# Nanobody substitutions against a DUF982 protein

The target is a DUF982 domain-containing protein from Rhizobiaceae.

Target sequence: MIEKWWQEPVVLELDGIGKYRTIRNTREAAECLLDTWPVHDGNAYKAAIRMCGHVLRGEQPVDYARQDFIAAAVEAFIHVRA

Starting nanobody, numbered sequentially along the chain: EVQLVESGGGVVQPGGSLRLSCAASGFTISNFVMYWYRQAAGIERELIAAILTDGSTNYVDSVKGRFTISRDNSENTMYLQMNSLRAEDTGLYYCARVNLSGSDESSSGGFIWGQGTLVTVSS

Folding the sequences together gives this model.
């Protein structure tokens, strides 16, 4: 099954000052949270990981992973262009 | 139609308190991460607080211990209790929610904002 892309991507300043990464779907968001995320103990971080799991299992709409991912970025003080 | 309407702003002295309200319509507030932002003159909007769908809260350091975000699901309203106000808290305060994919508002996945409510802290 093709992963459902988010209708709008999320662009984060994650790869260094002035360097942006584009996240287009829930799998990319989950990989970002698990691999390179700067903070692992925040409420929004934990909620985003849980919601990405739910969405990848088809249990929740993709928009909920997107909103929780944005909240995790905001919590970590990552500059977001959404 | 999704709408956010802020109220409760005003003029207060340093050390004073205000409670802001964000009345939501067109959606159930507890299903979304809700934010408060503020904007001082000549500066980009800055995050100050968020309340997550599970009710947990986040604050930027400059307001921790002074501001409390909350919501009343029966009234579909979010609040910001602001205590120990300082001159640097002066600004236009907005509540916000992420715009959903497929919205006919032509938003490209940005935020939905209210009109703002002005808070002025002056001696």
């Amino acid at each position: 099954m093709i992963e459902k892309w988010w209708q709008e991507p999320v662009v984060l300043e994650l790869d260094g000052i002035g360097k942006y990464r584009t996240i287009r779907n829930t799998r990319e968001a989950a990989e970002c949270l698990l691999d390179t995320w700067p903070v692992h103990d925040g409420n929004a971080y934990k909620a985003a990981i849980r919601m990405c799991g739910h969405v990848l299992r088809g249990e929740q709409p993709v928009d909920y992973a997107r909103q929780d991912f944005i909240a995790a970025a905001v919590e970590a003080f990552i500059h977001v262009r959404a | 139609e999704v709408q956010l309407v802020e109220s409760g702003g005003g003029v207060v002295q340093p050390g004073g308190s205000l409670r802001l309200s964000c009345a939501a319509s067109g959606f159930t507030i507890s299903n979304f991460v809700m934010y408060w932002y503020r904007q001082a003159a000549g500066i980009e909007r800055e995050l100050i607080a968020a309340i997550l769908t599970d009710g947990s809260t986040n604050y930027v350091d400059s307001v921790k211990g002074r501001f409390t975000i909350s919501r009343d699901n029966s009234e579909n309203t979010m609040y910001l209790q602001m205590n120990s106000l300082r001159a640097e808290d002066t600004g236009l305060y907005y509540c916000a929610r992420v715009n959903l994919s497929g919205s006919d508002e032509s938003s490209s996945g940005g935020f939905i904002w209210g009109q703002g409510t002005l808070v002025t802290v002056s001696s």

All structures and binding changes here are computed predictions, not measurements.

## The binder's loops and the rim of the site

Would G55D, at a CDR2 glycine with no lasting target contact, count as affinity maturation? No, predicted affinity stays flat. Asp55 also stays clear of the target, which probably explains why. The starting design remains the reference, the best design so far, on which each round builds.

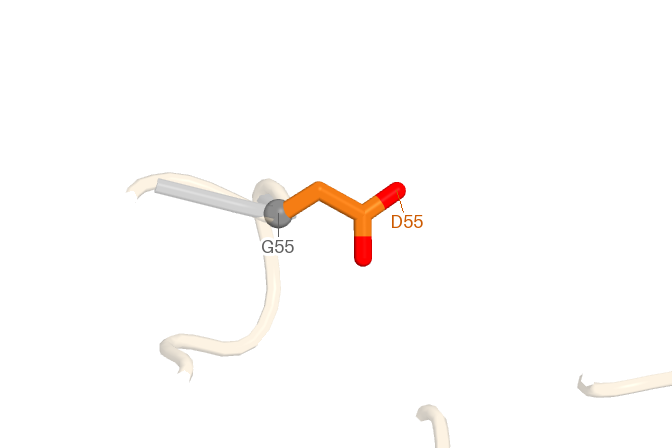
G55D, with the old residue gray and the new orange; target residues, blue in close-ups, are too distant to appear. Here and below, any dashes link polar atoms that lie close in one sampled model; the text goes by what most predictions agree on, which may be fewer bonds.

What is the binding outcome of F32Y, where the CDR1 phenylalanine only grazes target Gln67? No meaningful shift is predicted. Tyr32 grazes the same residue, so its hydroxyl seems to add nothing, and it is not kept.

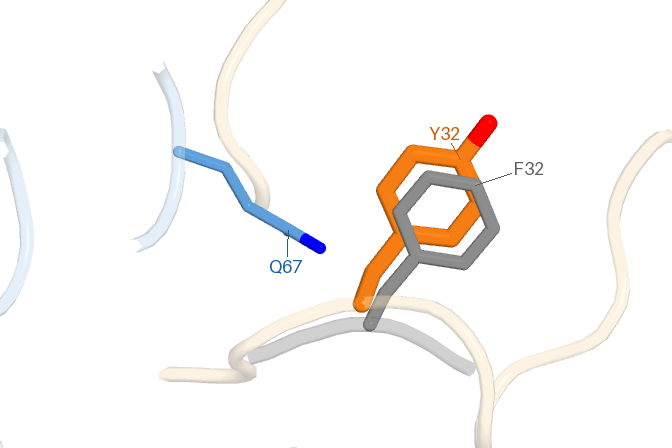
F32Y beside target Gln67.

What does F32E/S56T do to the complex, replacing both that phenylalanine and a serine resting against target Asn43? It greatly weakens the modelled complex and is dropped. No reliable pose emerges, so contacts cannot show which substitution is responsible.

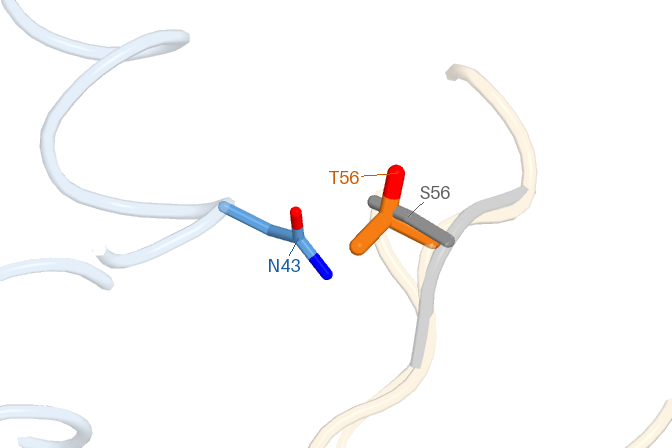
S56T near target Asn43, overlaid on the reference pose.

Binder Asn31 has a backbone hydrogen bond to target Gln67, while binder Ser108 has no steady partner. Is a colleague right that N31D/S108D binds more poorly than the reference? Yes, predicted binding is far poorer. The variant cannot be placed with confidence, and whether either added negative charge is to blame is unclear.

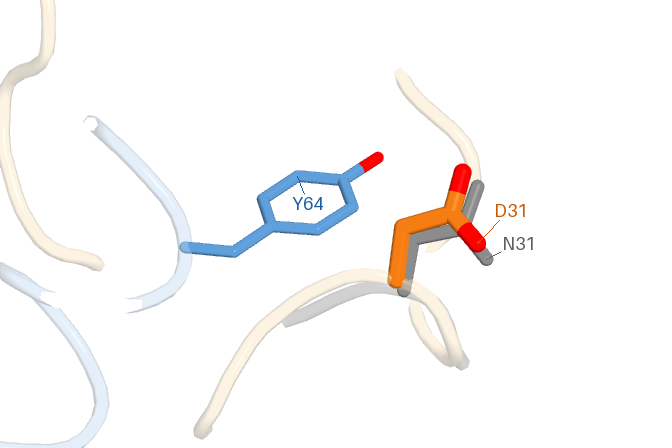
N31D beside target Tyr64.

## CDR2, CDR1 and the target's helices

Which way does N58I shift affinity, given that binder Asn58 hydrogen-bonds to target Glu75? Sharply upward in the prediction, and this variant becomes the reference. Ile58 lies against target Ala44 and Glu75, suggesting that this spot favors nonpolar packing over a polar bond that competes with water. Binder Val33 gains packing with target Gln67, and binder Tyr35 now touches target Ala71 and hydrogen-bonds to its backbone. Binder Val98 eases off target Ile70.

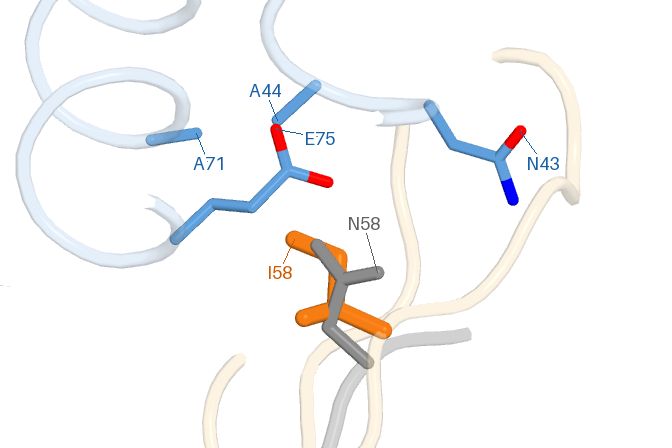
N58I among target Asn43, Ala44, Ala71 and Glu75.

Binder Thr57 bonds through its backbone to target Asn43, and binder Gly109 brushes target Val80 and Ala82. Would T57V/G109A mature affinity? No, computed affinity holds level, and the reference stands. Val57 keeps the bond, which needs no side-chain hydroxyl, and Ala109 merely skims target Ala82.

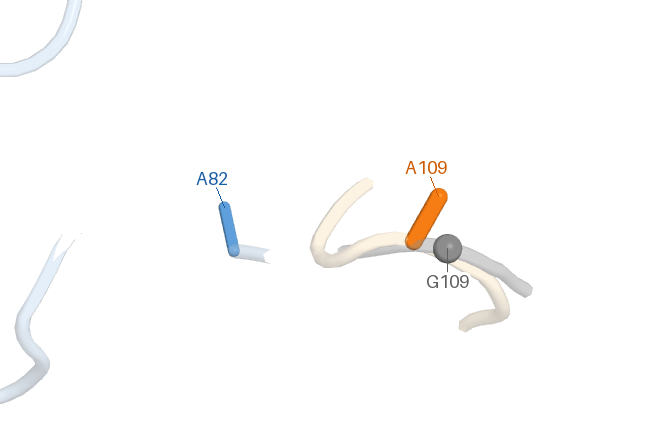
G109A beside target Ala82.

What comes of Y35S/S101H, replacing the tyrosine that engages target Ala71 and Val74 and a serine just reaching target Glu8? A large reduction in predicted binding, so neither is kept. No dependable pose results. Losing the tyrosine's ring and hydrogen bond is a plausible cause, but the histidine could also contribute.

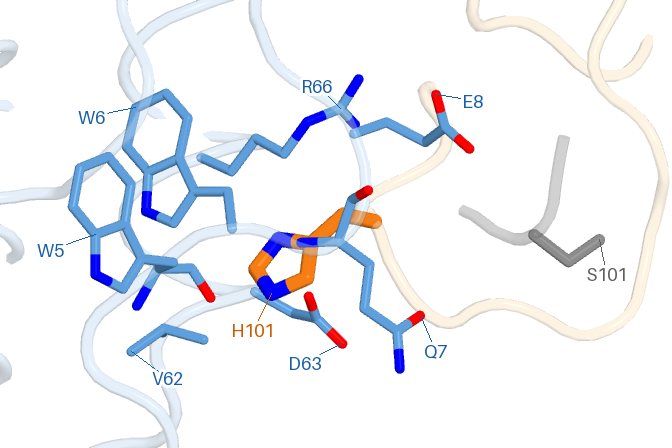
S101H overlaid on the reference pose, near target residues including Glu8, Asp63 and Arg66.

What does N31Q do to the strength of the complex, given binder Asn31's backbone bond to target Gln67? Nothing notable in the model, and the reference is unchanged. Gln31 makes the same bond, so the extra length appears unimportant.

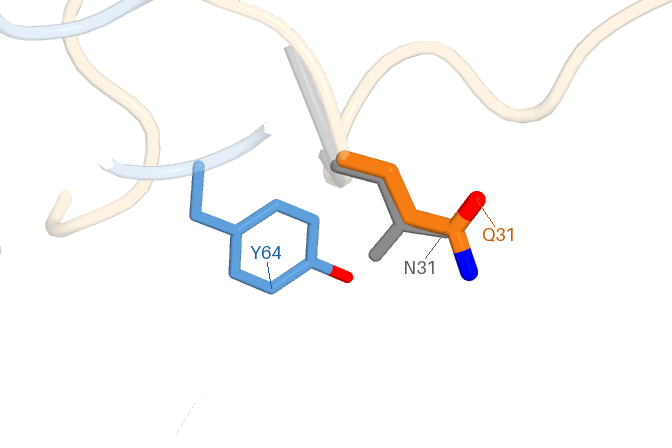
N31Q beside target Tyr64.

## CDR3 around target Ile70

Binder Val98 lightly touches target Arg66, Gln67 and Ile70, and binder Phe111 leans on that isoleucine. Is it true that V98I/F111N binds less well than the reference? Yes, it is expected to bind far less well. Neither new residue holds a contact, and the binder shifts. It gains hydrogen bonds to target Tyr64 and Arg50 but loses contacts with target Ala71 and Asn43. Disrupted nonpolar packing is a likely reason, though the two effects are not separated.

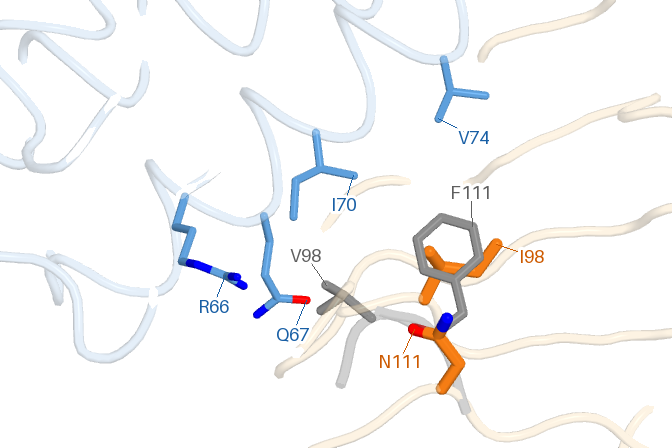
V98I/F111N with target Arg66, Gln67, Ile70 and Val74.

In which direction does N99Y/G110L move affinity, when the old residues only just reach target Arg66 and Ala82, respectively? Upward, by prediction, and the pair joins the reference. Tyr99 makes a backbone hydrogen bond to target Arg66, and Leu110 settles against target Ile70 and Val80. Binder Val98 now presses on target Gln67 and Ile70, and binder Ser101 hydrogen-bonds to target Glu8. Covering a hydrophobic patch may help, but this round alone cannot credit either substitution.

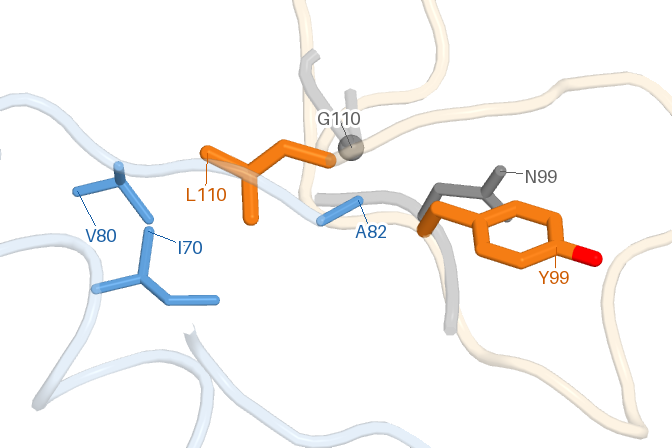
N99Y/G110L with target Ile70, Val80 and Ala82.

## Binder positions 33 and 52

Binder Val33 sits against target Gln67 and Ala71, with a backbone bond to the former, and binder Leu52 against target Asn43 and Ala44. Is V33A/L52V an affinity-maturing change? No, it severely erodes predicted affinity and is discarded. Ala33 keeps only the backbone bond, Val52 reaches only target Ala44, and binder Phe111 comes off target Ile70. The smaller side chains probably leave the interface underfilled.

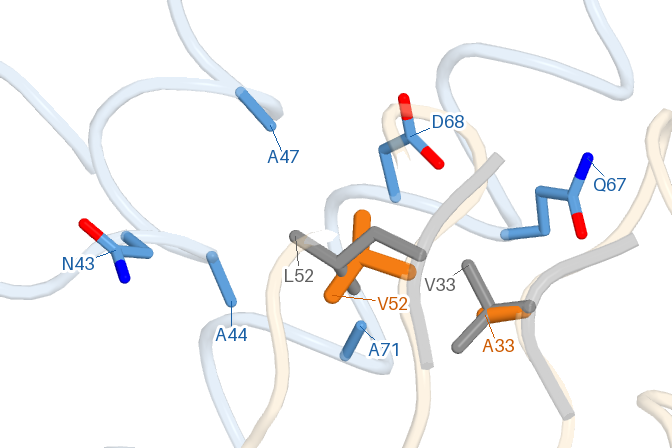
V33A/L52V with target Asn43, Ala44, Gln67 and Ala71.

What is the outcome of L52F alone, enlarging the leucine that meets target Asn43 and Ala44? A reduction in computed binding, so leucine stays. Phe52 contacts target Ala44, Ala71 and Glu75, and binder Ile58 reaches target Val74 and Phe77. But the pose moves, and binder Asn31 and Val33 lose their backbone bonds to target Gln67. The ring may be too bulky for the original fit.

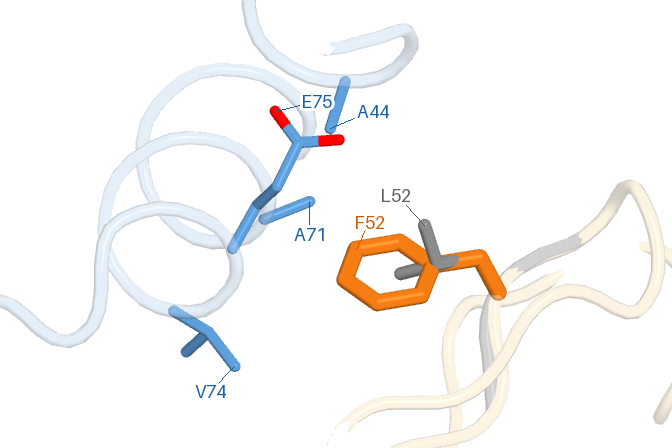
L52F with target Ala44, Ala71, Val74 and Glu75, the reference overlaid on the new pose.

How does V33T/L52H affect the complex, swapping those same valine and leucine packing contacts for polar side chains? It weakens the predicted complex greatly and is not retained. There is no trustworthy pose to inspect, but burying polar groups without partners could be costly.

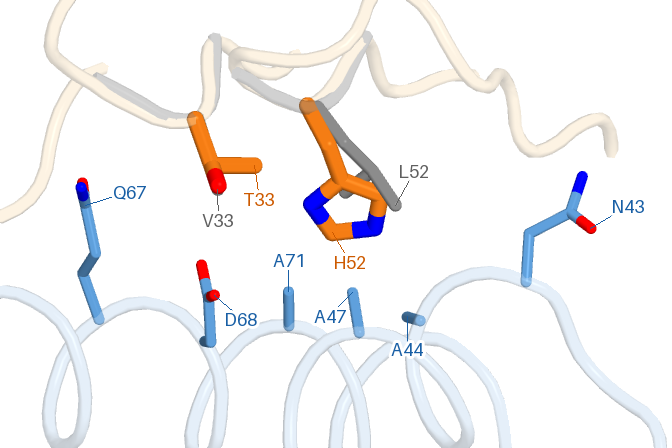
V33T/L52H overlaid on the reference pose, near target Asn43, Ala44, Gln67 and Ala71.

## Backbone bonds and the base of CDR3

Binder Asn31 and Tyr99 bond through their backbones to target Gln67 and Arg66, respectively. Would a colleague be right to expect poorer binding from N31D/Y99N? No, modelled binding is comparable, and the reference stands. Asp31 keeps its bond, while Asn99 only grazes target Arg66. This suggests that Leu110 supplies most of the N99Y/G110L gain. It also casts suspicion on S108D in the N31D/S108D round, although the reference there differs.

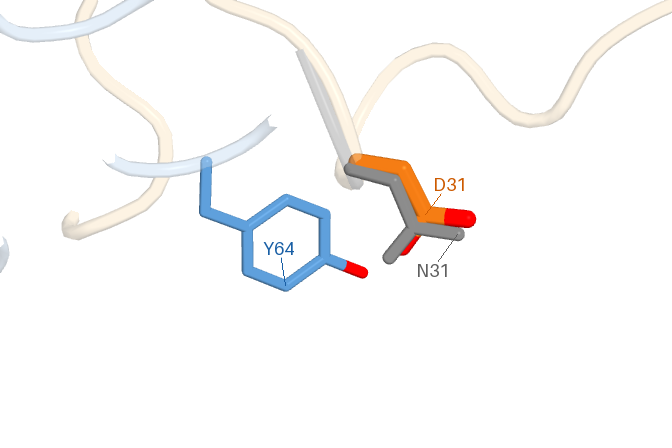
N31D near target Tyr64.

Which way does F111I send affinity, removing the ring that rests on target Ile70? Steeply downward in the prediction, so phenylalanine stays. Ile111 finds no stable contact and the pose shifts, costing binder Tyr35 its hydrogen bond and binder Ser56 and Val98 some packing. Hydrophobicity alone seems insufficient here; the ring's reach or shape probably matters.

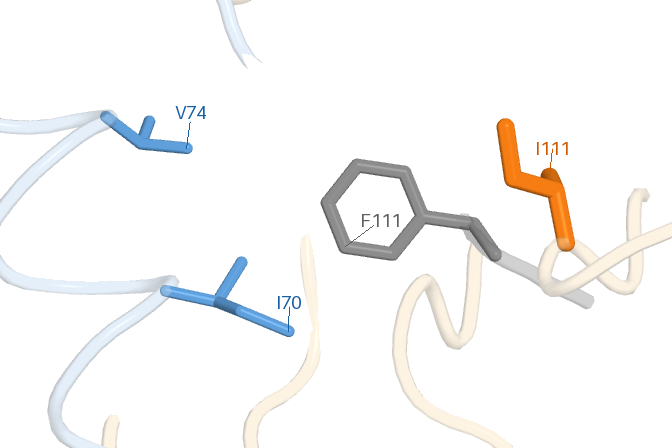
F111I with target Ile70 and Val74.

Would L110P, replacing the leucine against target Ile70 and Val80, mature affinity? No, predicted affinity is about the same, and leucine is retained. Pro110 covers both residues, which apparently suffices even though binder Ser101 loses its bond to target Glu8.

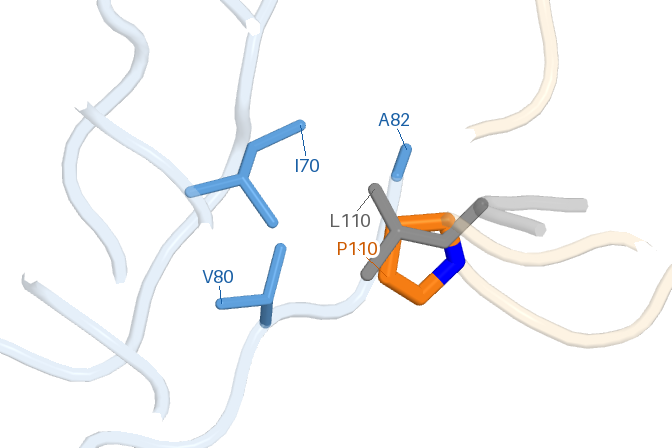
L110P with target Ile70, Val80 and Ala82.

## The whole interface

The best design carries N58I/N99Y/G110L and is predicted to bind far better than the start.

Its sequence: EVQLVESGGGVVQPGGSLRLSCAASGFTISNFVMYWYRQAAGIERELIAAILTDGSTIYVDSVKGRFTISRDNSENTMYLQMNSLRAEDTGLYYCARVYLSGSDESSSGLFIWGQGTLVTVSS

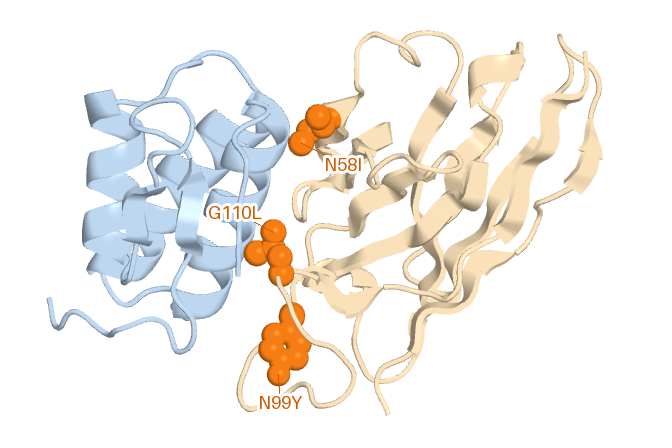
The final complex, target pale blue and binder pale orange, with substituted side chains as orange spheres.

What does this target want from a binder? The predictions favor well-fitted nonpolar side chains against its helices: Ile58 on target Ala44 and Glu75, Phe111 on target Ile70, and leucine or proline at 110 over target Ile70 and Val80. They also favor keeping Leu52 against target Asn43 and Ala44, and Val33 and Tyr35 around target Ala71, although those last two are tested only in paired substitutions. Binder Asp54 forms a salt bridge with target Arg50, but its importance is untested.

Binder positions 31, 57 and 99 bond through the backbone and tolerate some variation. The predictions disfavor a bulky ring at 52, smaller or more polar residues at 33 and 52 together, and loss of the ring at 111. Acidic residues at 32 or 108 deserve caution, though neither is tested alone.